Designing an antibody against a Flavobacterium DUF1573 domain

The site on this DUF1573 domain-containing protein from Flavobacterium poses a problem of mixed chemistry. Its loops expose leucine, isoleucine and proline beside charged side chains and open backbone, so a binder must cover greasy surface without stranding polar groups. All structures and outcomes here come from computation, not measurement.

Target: MNFAQSGAKIEFLNKDNTIDFGTIFKEKDSGIRFFEFRNTGDLPLIISNVQSTCSCMVFSKPTEPILPGKTGKIEVKYNLTQGTIRKTITVESNAINYDNGKIPLKVKGEVIK

Starting antibody Fv: VH: QVQLVQSGAEVKKPGSSVKVSCKASGGNINDYLISWVRQAPGQGLEWMGWIIALFGLTNYAQKFQGRVIITADESSNTAYMELNSLKSEDTAVYYCAKSRIRLVNDDTLYFDYYFDIWGQGTMVTVSS VL: DIVLTQTPLSLPVSLGDQASISCRSSQSLSSGIFKNNLHWYLQKPGQSPKLLIYKVSNRFSGVPDRFSGSGSGTDFTLKISRVEAEDLGVYFCSQISLGFVYTFGAGTKLELK

The predicted pose of the binder on its target:
């Protein structure tokens, strides 16, 4: 019986739940990337918050529930400064396939002048 | 102007099933989330489950999982709640209630999270 | 499931009194998409419940302005500034969780002394 497993589920399409900027030039890159995901559950998926511990990123997320089988995306705009990118993003959701609906995502890369 | 009209009272024996109907008038059932809520005599309100008729999408309270089936029929503009394996403690008034939904693009759905219109209630009595 | 605890369970009043009904949730309703998704219904004797207040403080269409709602987090209040005979009945608070599960408080019966 699958009754206890009803709920929203989230699967990110990005490899290893990671955005890799690679090596980028500060003056040539927008700093904008997307985490794409699919609701693989049987109830609507809610993205309730997207946050990080630094002020170096700005996020845009869906404001309405994502239907079962449908996709959504989270926009990340990284304030590029010279140096290493290595940050964790926490996505808060109603997904049942993560503890407390919280998904750790990663961004990495290197910014050169 | 939207109304939810429910089927009439029922008397059932323990172990049997009941199926209560909830017909929407003045609106399209595909625009609604329909919840079923029951009230035992002298008791409070107990949510049983809902259906989003447009997709046949259901969610049930854990207490009723495996005993309740909520369905909708677009052609008759009617939702149904079937409760199986009835016991005396299932004696209650059964209400349907609606929330408005709206599909935003193909992917996302707006939804009022409160019940704005309730049916008149259907008394189901389970007597030994 | 989120438990809503209403107090008092019975509230005897005289017409013209101010009445105050409390609803306390077992979990905070102050975060996520369901922030402040706390609603109030009135069930008059022999009738179906009817919506009074949605999202803590918004009066539904046709609800007199003597009804007001307030609160946040775990503590919510419905106030009636001057009780009229038509206000008698049982008041229920209600919420929806991120799993799309509804719960109700046990009800508060507003009745004449």
């Amino acid at each position: 019986m699958n009754f206890a497993q009803s709920g929203a589920k989230i699967e990110f399409l990005n490899k290893d739940n990671t955005i890799d900027f690679g090596t980028i030039f500060k003056e040539k890159d927008s700093g904008i990337r997307f985490f794409e995901f699919r609701n693989t559950g049987d109830l609507p998926l809610i993205i309730s918050n997207v946050q990080s511990t630094c002020s170096c990123m700005v996020f845009s997320k869906p404001t309405e529930p994502i239907l079962p089988g449908k996709t959504g995306k989270i926009e990340v705009k990284y304030n590029l400064t010279q140096g290493t990118i290595r940050k964790t993003i926490t996505v808060e959701s109603n997904a049942i396939n993560y503890d407390n609906g919280k998904i750790p995502l990663k961004v990495k890369g290197e910014v050169i002048k | 102007q939207v109304q939810l009209v429910q089927s009439g009272a029922e008397v059932k024996k323990p172990g049997s099933s009941v199926k209560v109907s909830c017909k929407a008038s003045g609106g399209n059932i595909n625009d609604y989330l329909i919840s079923w809520v029951r009230q035992a005599p002298g008791q409070g309100l107990e949510w049983m489950g809902w259906i989003i008729a447009l997709f046949g999408l259901t969610n049930y309270a854990q207490k009723f999982q495996g005993r309740v089936i909520i369905t909708a029929d677009e052609s008759s503009n009617t939702a149904y709640m079937e409760l199986n394996s009835l016991k005396s403690e299932d004696t209650a008034v059964y209400y349907c209630a609606k929330s408005r939904i709206r599909l935003v693009n193909d992917d996302t759905l707006y939804f009022d999270y409160y019940f704005d219109i309730w049916g008149q209630g259907t008394m189901v009595t389970v007597s030994s | 499931d989120i438990v809503l605890t209403q107090t008092p369970l019975s509230l005897p009043v005289s017409l013209g009194d101010q009445a105050s009904i409390s609803c306390r949730s077992s979990q905070s309703l102050s975060s996520g998409i369901f922030k402040n998704n706390l609603h109030w219904y009135l069930q008059k004797p022999g009738q179906s419940p009817k919506l009074l207040i949605y999202k803590v403080s918004n009066r539904f269409s046709g609800v007199p302005d003597r009804f007001s709602g307030s609160g946040s987090g775990t503590d919510f209040t419905l106030k009636i500034s001057r009780v009229e005979a038509e206000d008698l009945g049982v008041y229920f608070c209600s919420q929806i969780s991120l799993g799309f599960v509804y719960t109700f408080g046990a009800g508060t019966k507003l009745e004449l002394k």

Numbering is sequential along each chain. Antibody residues are marked VH or VL, and unmarked residues belong to the target. Each mutant is made from the running best, initially the starting design.

Mutant 1. Problem: VH takes L to H at position 57, L to I at 103 and Y to F at 110, and VL takes F to L at 34. VH L57 rests on P44 and P68, VL F34 covers I46, and VH L103 and Y110 graze L67 and E64, respectively. Where is this mutant predicted to land relative to the running best? Solution: Far below it. No reliable pose emerges. A polar histidine may suit the two prolines poorly, but the four mutations cannot be judged separately.

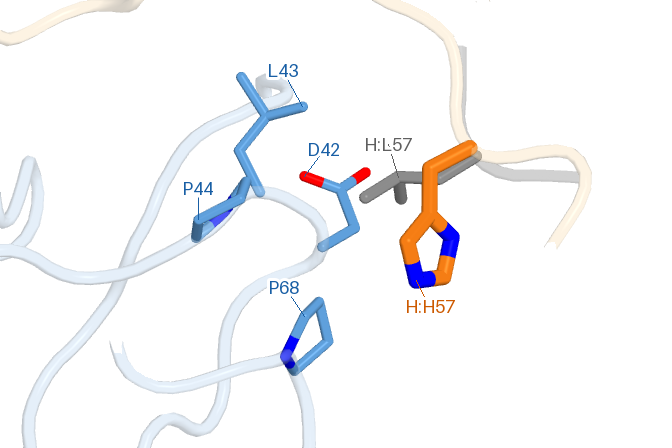
VH L to H at position 57 near L43, P44 and P68, with old side chains gray, new ones orange and target residues blue. Only one of the repeated predictions is pictured each time, with dashes for its possible hydrogen bonds; the text counts only contacts that most of the models share.

Mutant 2. Problem: VH takes L to P at position 103 and T to R at 108, and VL takes G to S at 32 and F to I at 100. VH T108 contacts P65 and I66, VL F100 covers P44 and I46, and VH L103 and VL G32 brush L67 and S48, respectively. Does predicted binding get worse or better? Solution: Much worse, most likely. The model cannot place the antibody confidently. Proline could distort CDR-H3, and the added charge or lost ring could spoil nonpolar packing.

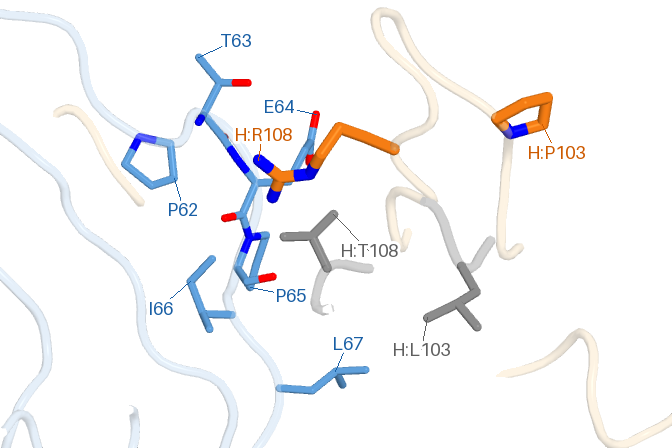
VH T to R at position 108 and L to P at 103, overlaid on the earlier pose near E64, P65, I66 and L67.

Mutant 3. Problem: VH takes F to R at position 55 and L to T at 57. These CDR-H2 residues lie against L67 and the P44/P68 pair, respectively. Does this reduce predicted binding? Solution: Yes, sharply. The pose becomes uncertain. Both replacements are more polar, suggesting that this patch needs hydrophobic cover.

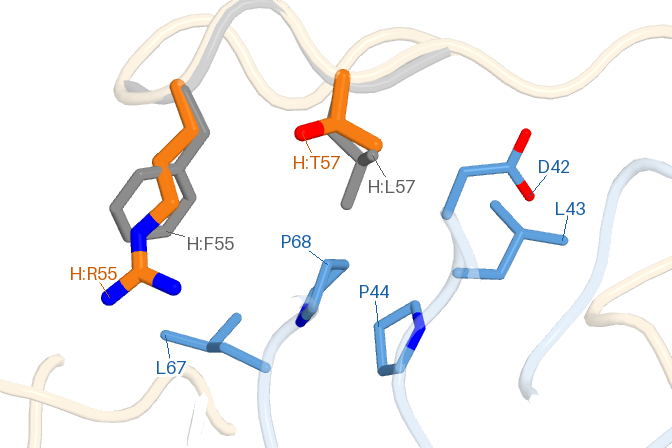
VH L to T at position 57 and F to R at 55, overlaid on the earlier pose near P44, L67 and P68.

Mutant 4. Problem: VL takes I to N at position 33, where the CDR-L1 isoleucine meets I46 and P65. Where does the prediction put this mutant? Solution: Below the running best. No dependable pose is found. An amide is similar in size to isoleucine but probably a poor partner for two hydrocarbon side chains.

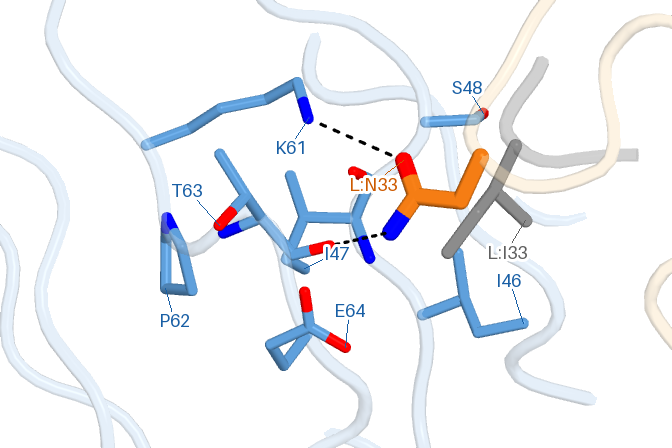
VL I to N at position 33 near I46, S48 and P62.

Mutant 5. Problem: VH takes D to N at position 107 in CDR-H3. The aspartate lies against K70 and shares a backbone hydrogen bond with L67. Is binding expected to get worse or better? Solution: Better, most likely, and this becomes the running best. VH N107 keeps both contacts and adds a hydrogen bond to the T71 backbone. The likely reason is that an amide can donate to a carbonyl, which a carboxylate cannot.

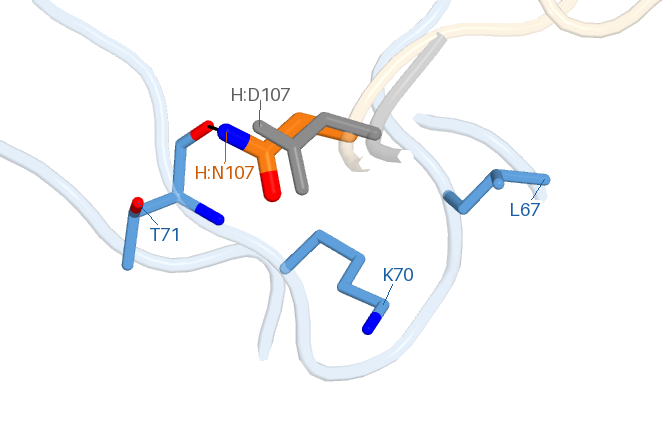
VH D to N at position 107 near L67, K70 and T71.

Mutant 6. Problem: VH takes T to K at position 108, where threonine now touches E64, P65 and I66. Does this reduce predicted binding? Solution: Yes, it does. VH K108 retains E64 and I66 but loses P65, and forms no salt bridge with E64. Its charge may be costly on this partly nonpolar surface.

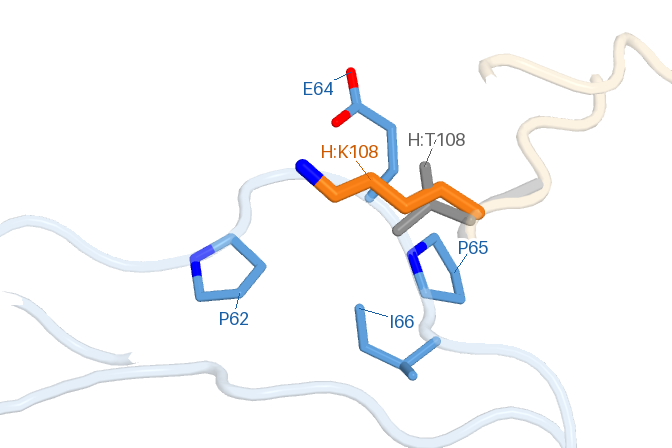
VH T to K at position 108 near E64, P65 and I66.

Mutant 7. Problem: VH takes T to Y at position 108, and VL takes S to Y at 31, G to S at 99 and F to W at 100. VH T108 touches E64, P65 and I66. VL S31 has no stable partner, VL G99 grazes L43, and VL F100 covers P44, I46 and P65. Where is this mutant predicted to land? Solution: Above the running best, which it replaces. VH Y108 trades P65 for P62. VL W100 adds L43 and a hydrogen bond to the P44 backbone, presumably through its indole NH. VL Y31 and S99 add no firm contact, while VH Q65 picks up F3 and VL L98 settles against N94. The larger rings at 108 and 100 plausibly help, though neither is tested alone.

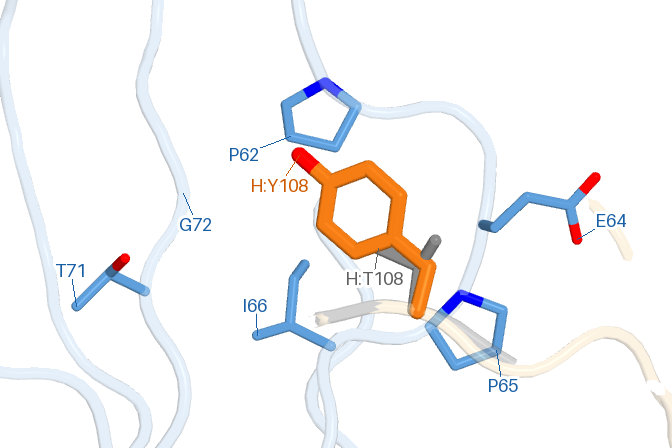
VH T to Y at position 108 near P62, E64, P65 and I66.

Mutant 8. Problem: VH takes V to P at position 104, N to D at 107 and Y to H at 108, and VL takes W to F at 100. VH V104 touches E64, VH N107 engages L67, K70 and T71, and VH Y108 spans P62, E64 and I66. VL W100 covers L43, P44, I46 and P65. Does predicted binding get worse or better? Solution: Much worse, most likely. The hydrogen bonds to T71 and P44 vanish, as does packing on P62, L43 and, for VL F100, P65. VH P104 only skims E64. These losses probably add up.

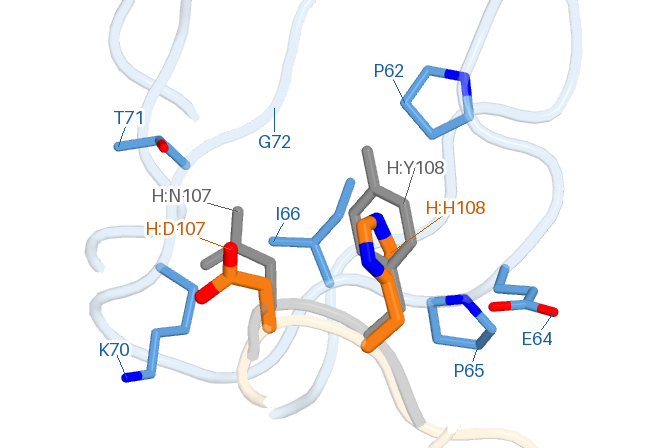
VH Y to H at position 108 and N to D at 107 near P62, I66, K70 and T71.

Mutant 9. Problem: VH takes T to I at position 58 in CDR-H2, and VL takes V to A at 56 in CDR-L2. The threonine grazes L43, and the valine has no stable target contact. Does this reduce predicted binding? Solution: No, it increases it, and both mutations enter the running best. Neither gains a contact. Elsewhere, VL L98 shifts its packing from N94 to I46, and VL F34 leaves I46. The contacts do not clearly explain the gain.

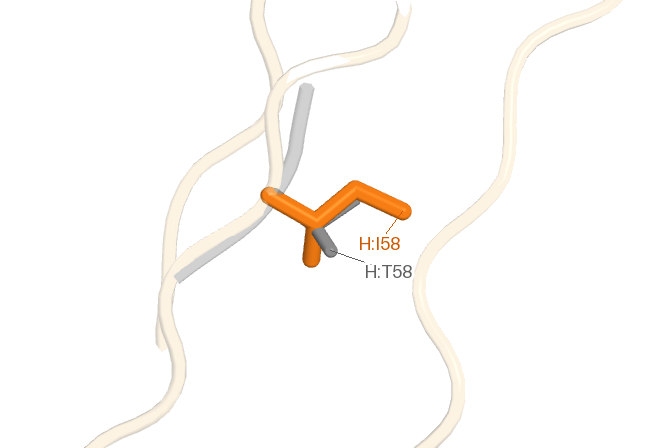
VH T to I at position 58, with no target residue near enough to draw.

Mutant 10. Problem: VH takes F to L at position 55, D to N at 106 and L to H at 109, and VL takes Y to F at 31. VH F55 and L109 rest on L67, VH L109 shares a backbone hydrogen bond with P65, and VH D106 brushes L67 and K70. VL Y31 now touches S48 and hydrogen-bonds to E92. Where does the prediction put this mutant? Solution: Below the running best. VH L55 and H109 still reach L67, but the P65 bond and the bond from VH N107 to T71 disappear. VL F31, lacking a hydroxyl, loses both partners. The missing hydrogen bonds are a plausible cause.

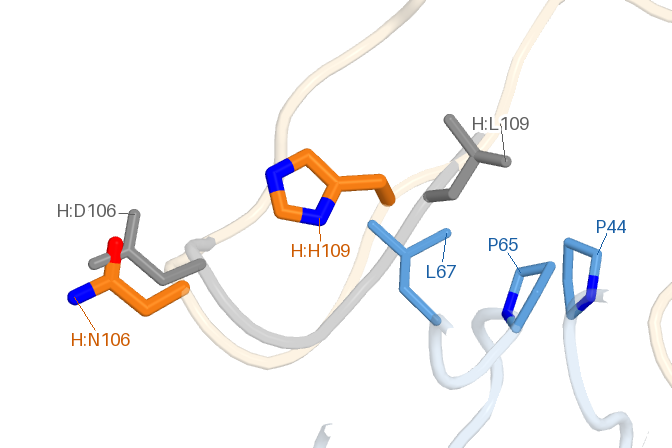
VH L to H at position 109 and D to N at 106 near P44, P65 and L67.

Mutant 11. Problem: VH takes Y to D at position 108, and VL takes Y to G at 31. The first tyrosine spans P62, E64 and I66, and the second engages S48 and E92. Is binding expected to get worse or better? Solution: Worse, most likely. VH D108 touches only E64, a like charge, and VL G31 holds nothing, although VL F34 regains I46. Either missing ring could be responsible.

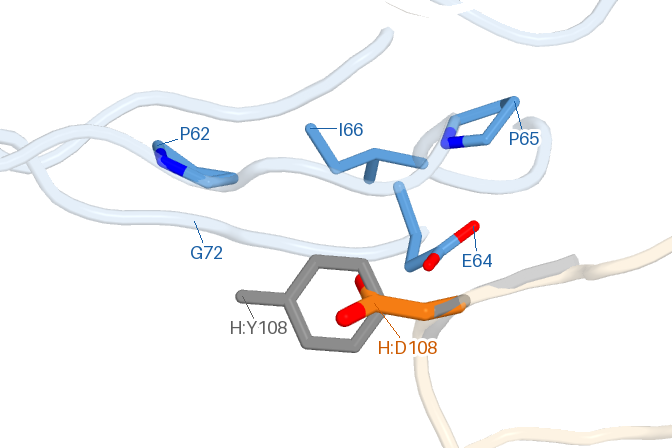
VH Y to D at position 108 near P62, E64 and I66.

Mutant 12. Problem: VH takes F to Y at position 55, which rests on L67, and VL takes S to K at 99, which grazes L43. Does this reduce predicted binding? Solution: No, it holds about level, and the running best stays. Both contacts persist, though VH N107 loses K70 and VH Y108 loses P62. Tyrosine apparently covers L67 much as phenylalanine does.

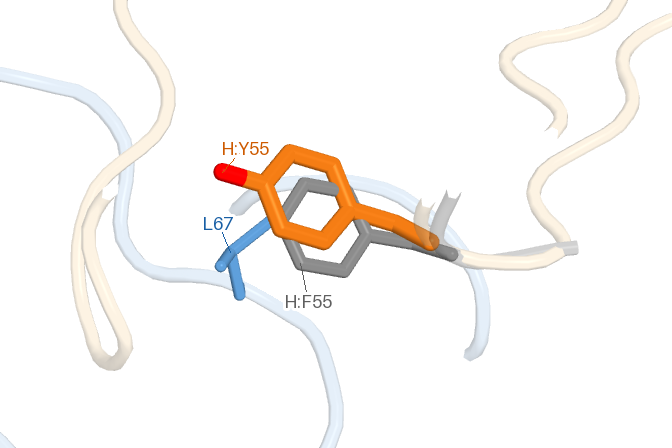
VH F to Y at position 55 beside L67.

Mutant 13. Problem: VH takes D to Y at position 106 and L to M at 109. The aspartate brushes L67 and K70, while the leucine contacts L67 and bonds to the P65 backbone. Where is this mutant predicted to land? Solution: On par with the running best, so it is not kept. The contacts are unchanged. Methionine seems an adequate nonpolar substitute, and VH Y106 remains peripheral.

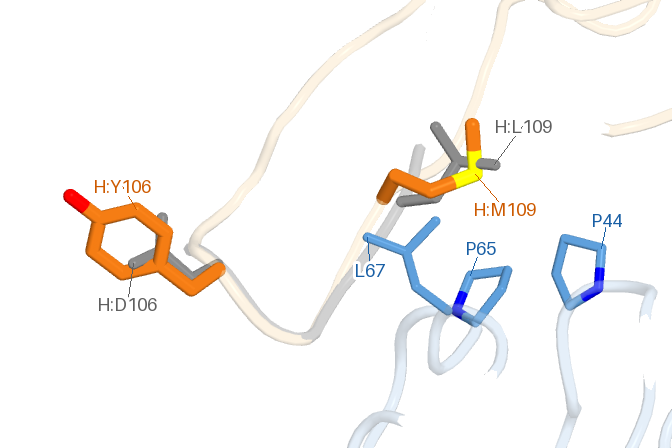
VH L to M at position 109 and D to Y at 106 near P44, P65 and L67.

Mutant 14. Problem: VH takes V to L at position 104, where valine touches E64. Does predicted binding get worse or better? Solution: Most likely neither, and valine stays. VH L104 has no lasting target contact, suggesting that this touch on E64 contributes little.

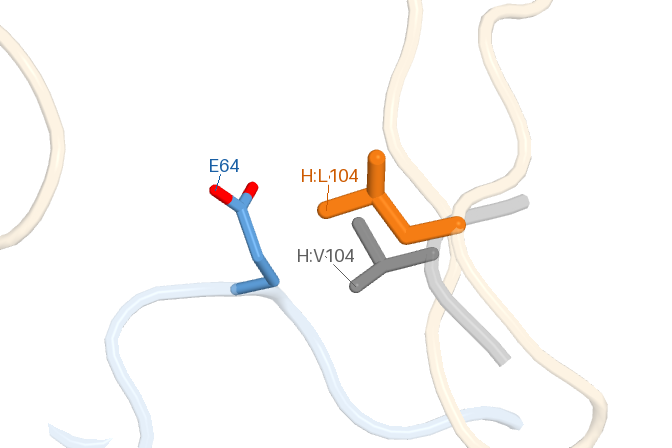
VH V to L at position 104 near E64.

Mutant 15. Problem: VL takes S to R at position 99, where the CDR-L3 serine grazes L43. Does this reduce predicted binding? Solution: No, it roughly holds, and serine stays. VL R99 only skims Q5, S6 and L43, so it probably sits at a tolerant rim.

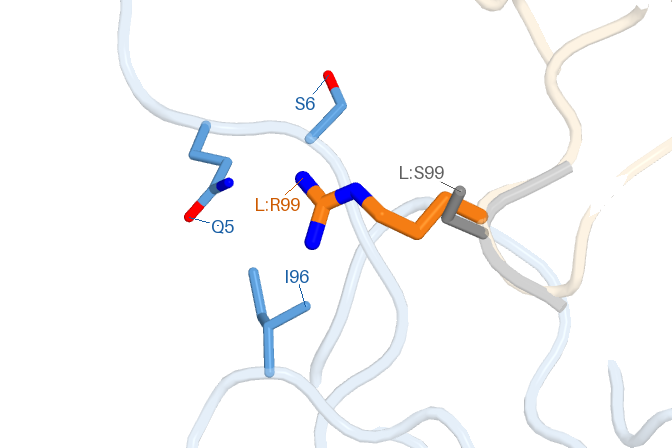
VL S to R at position 99 near Q5, S6 and I96.

The overall best is mutant 9, which also carries the mutations of mutants 5 and 7. It has a confidently modelled interface and is predicted to bind far better than the start.

Final design: VH: QVQLVQSGAEVKKPGSSVKVSCKASGGNINDYLISWVRQAPGQGLEWMGWIIALFGLINYAQKFQGRVIITADESSNTAYMELNSLKSEDTAVYYCAKSRIRLVNDNYLYFDYYFDIWGQGTMVTVSS VL: DIVLTQTPLSLPVSLGDQASISCRSSQSLSYGIFKNNLHWYLQKPGQSPKLLIYKASNRFSGVPDRFSGSGSGTDFTLKISRVEAEDLGVYFCSQISLSWVYTFGAGTKLELK

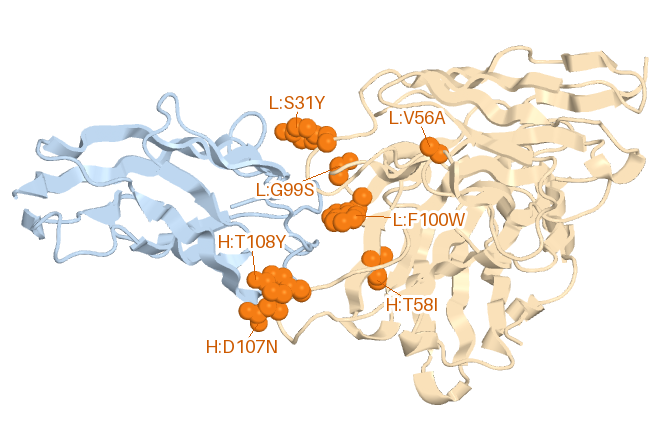
The final complex, with the target pale blue, the antibody pale orange and side chains that differ from the start as orange spheres.

The predictions favor hydrophobic cover for L43, P44, I46 and P65 through P68. That means isoleucine at VL 33, tryptophan at VL 100, an aromatic ring at VH 55, leucine at VH 57, and leucine or methionine at VH 109. They also favor tyrosines at VH 108 and VL 31, and hydrogen bonds to exposed backbone, notably from asparagine at VH 107 to T71. Of these preferences, only those at VL 33 and VH 107 rest on single mutations.

VH 104, VH 106 and VL 99 look more forgiving, although both mutants with proline in CDR-H3 fare badly. The predictions argue against charge at VH 108, polar replacements on the hydrophobic patch, and changes that cost the backbone hydrogen bonds.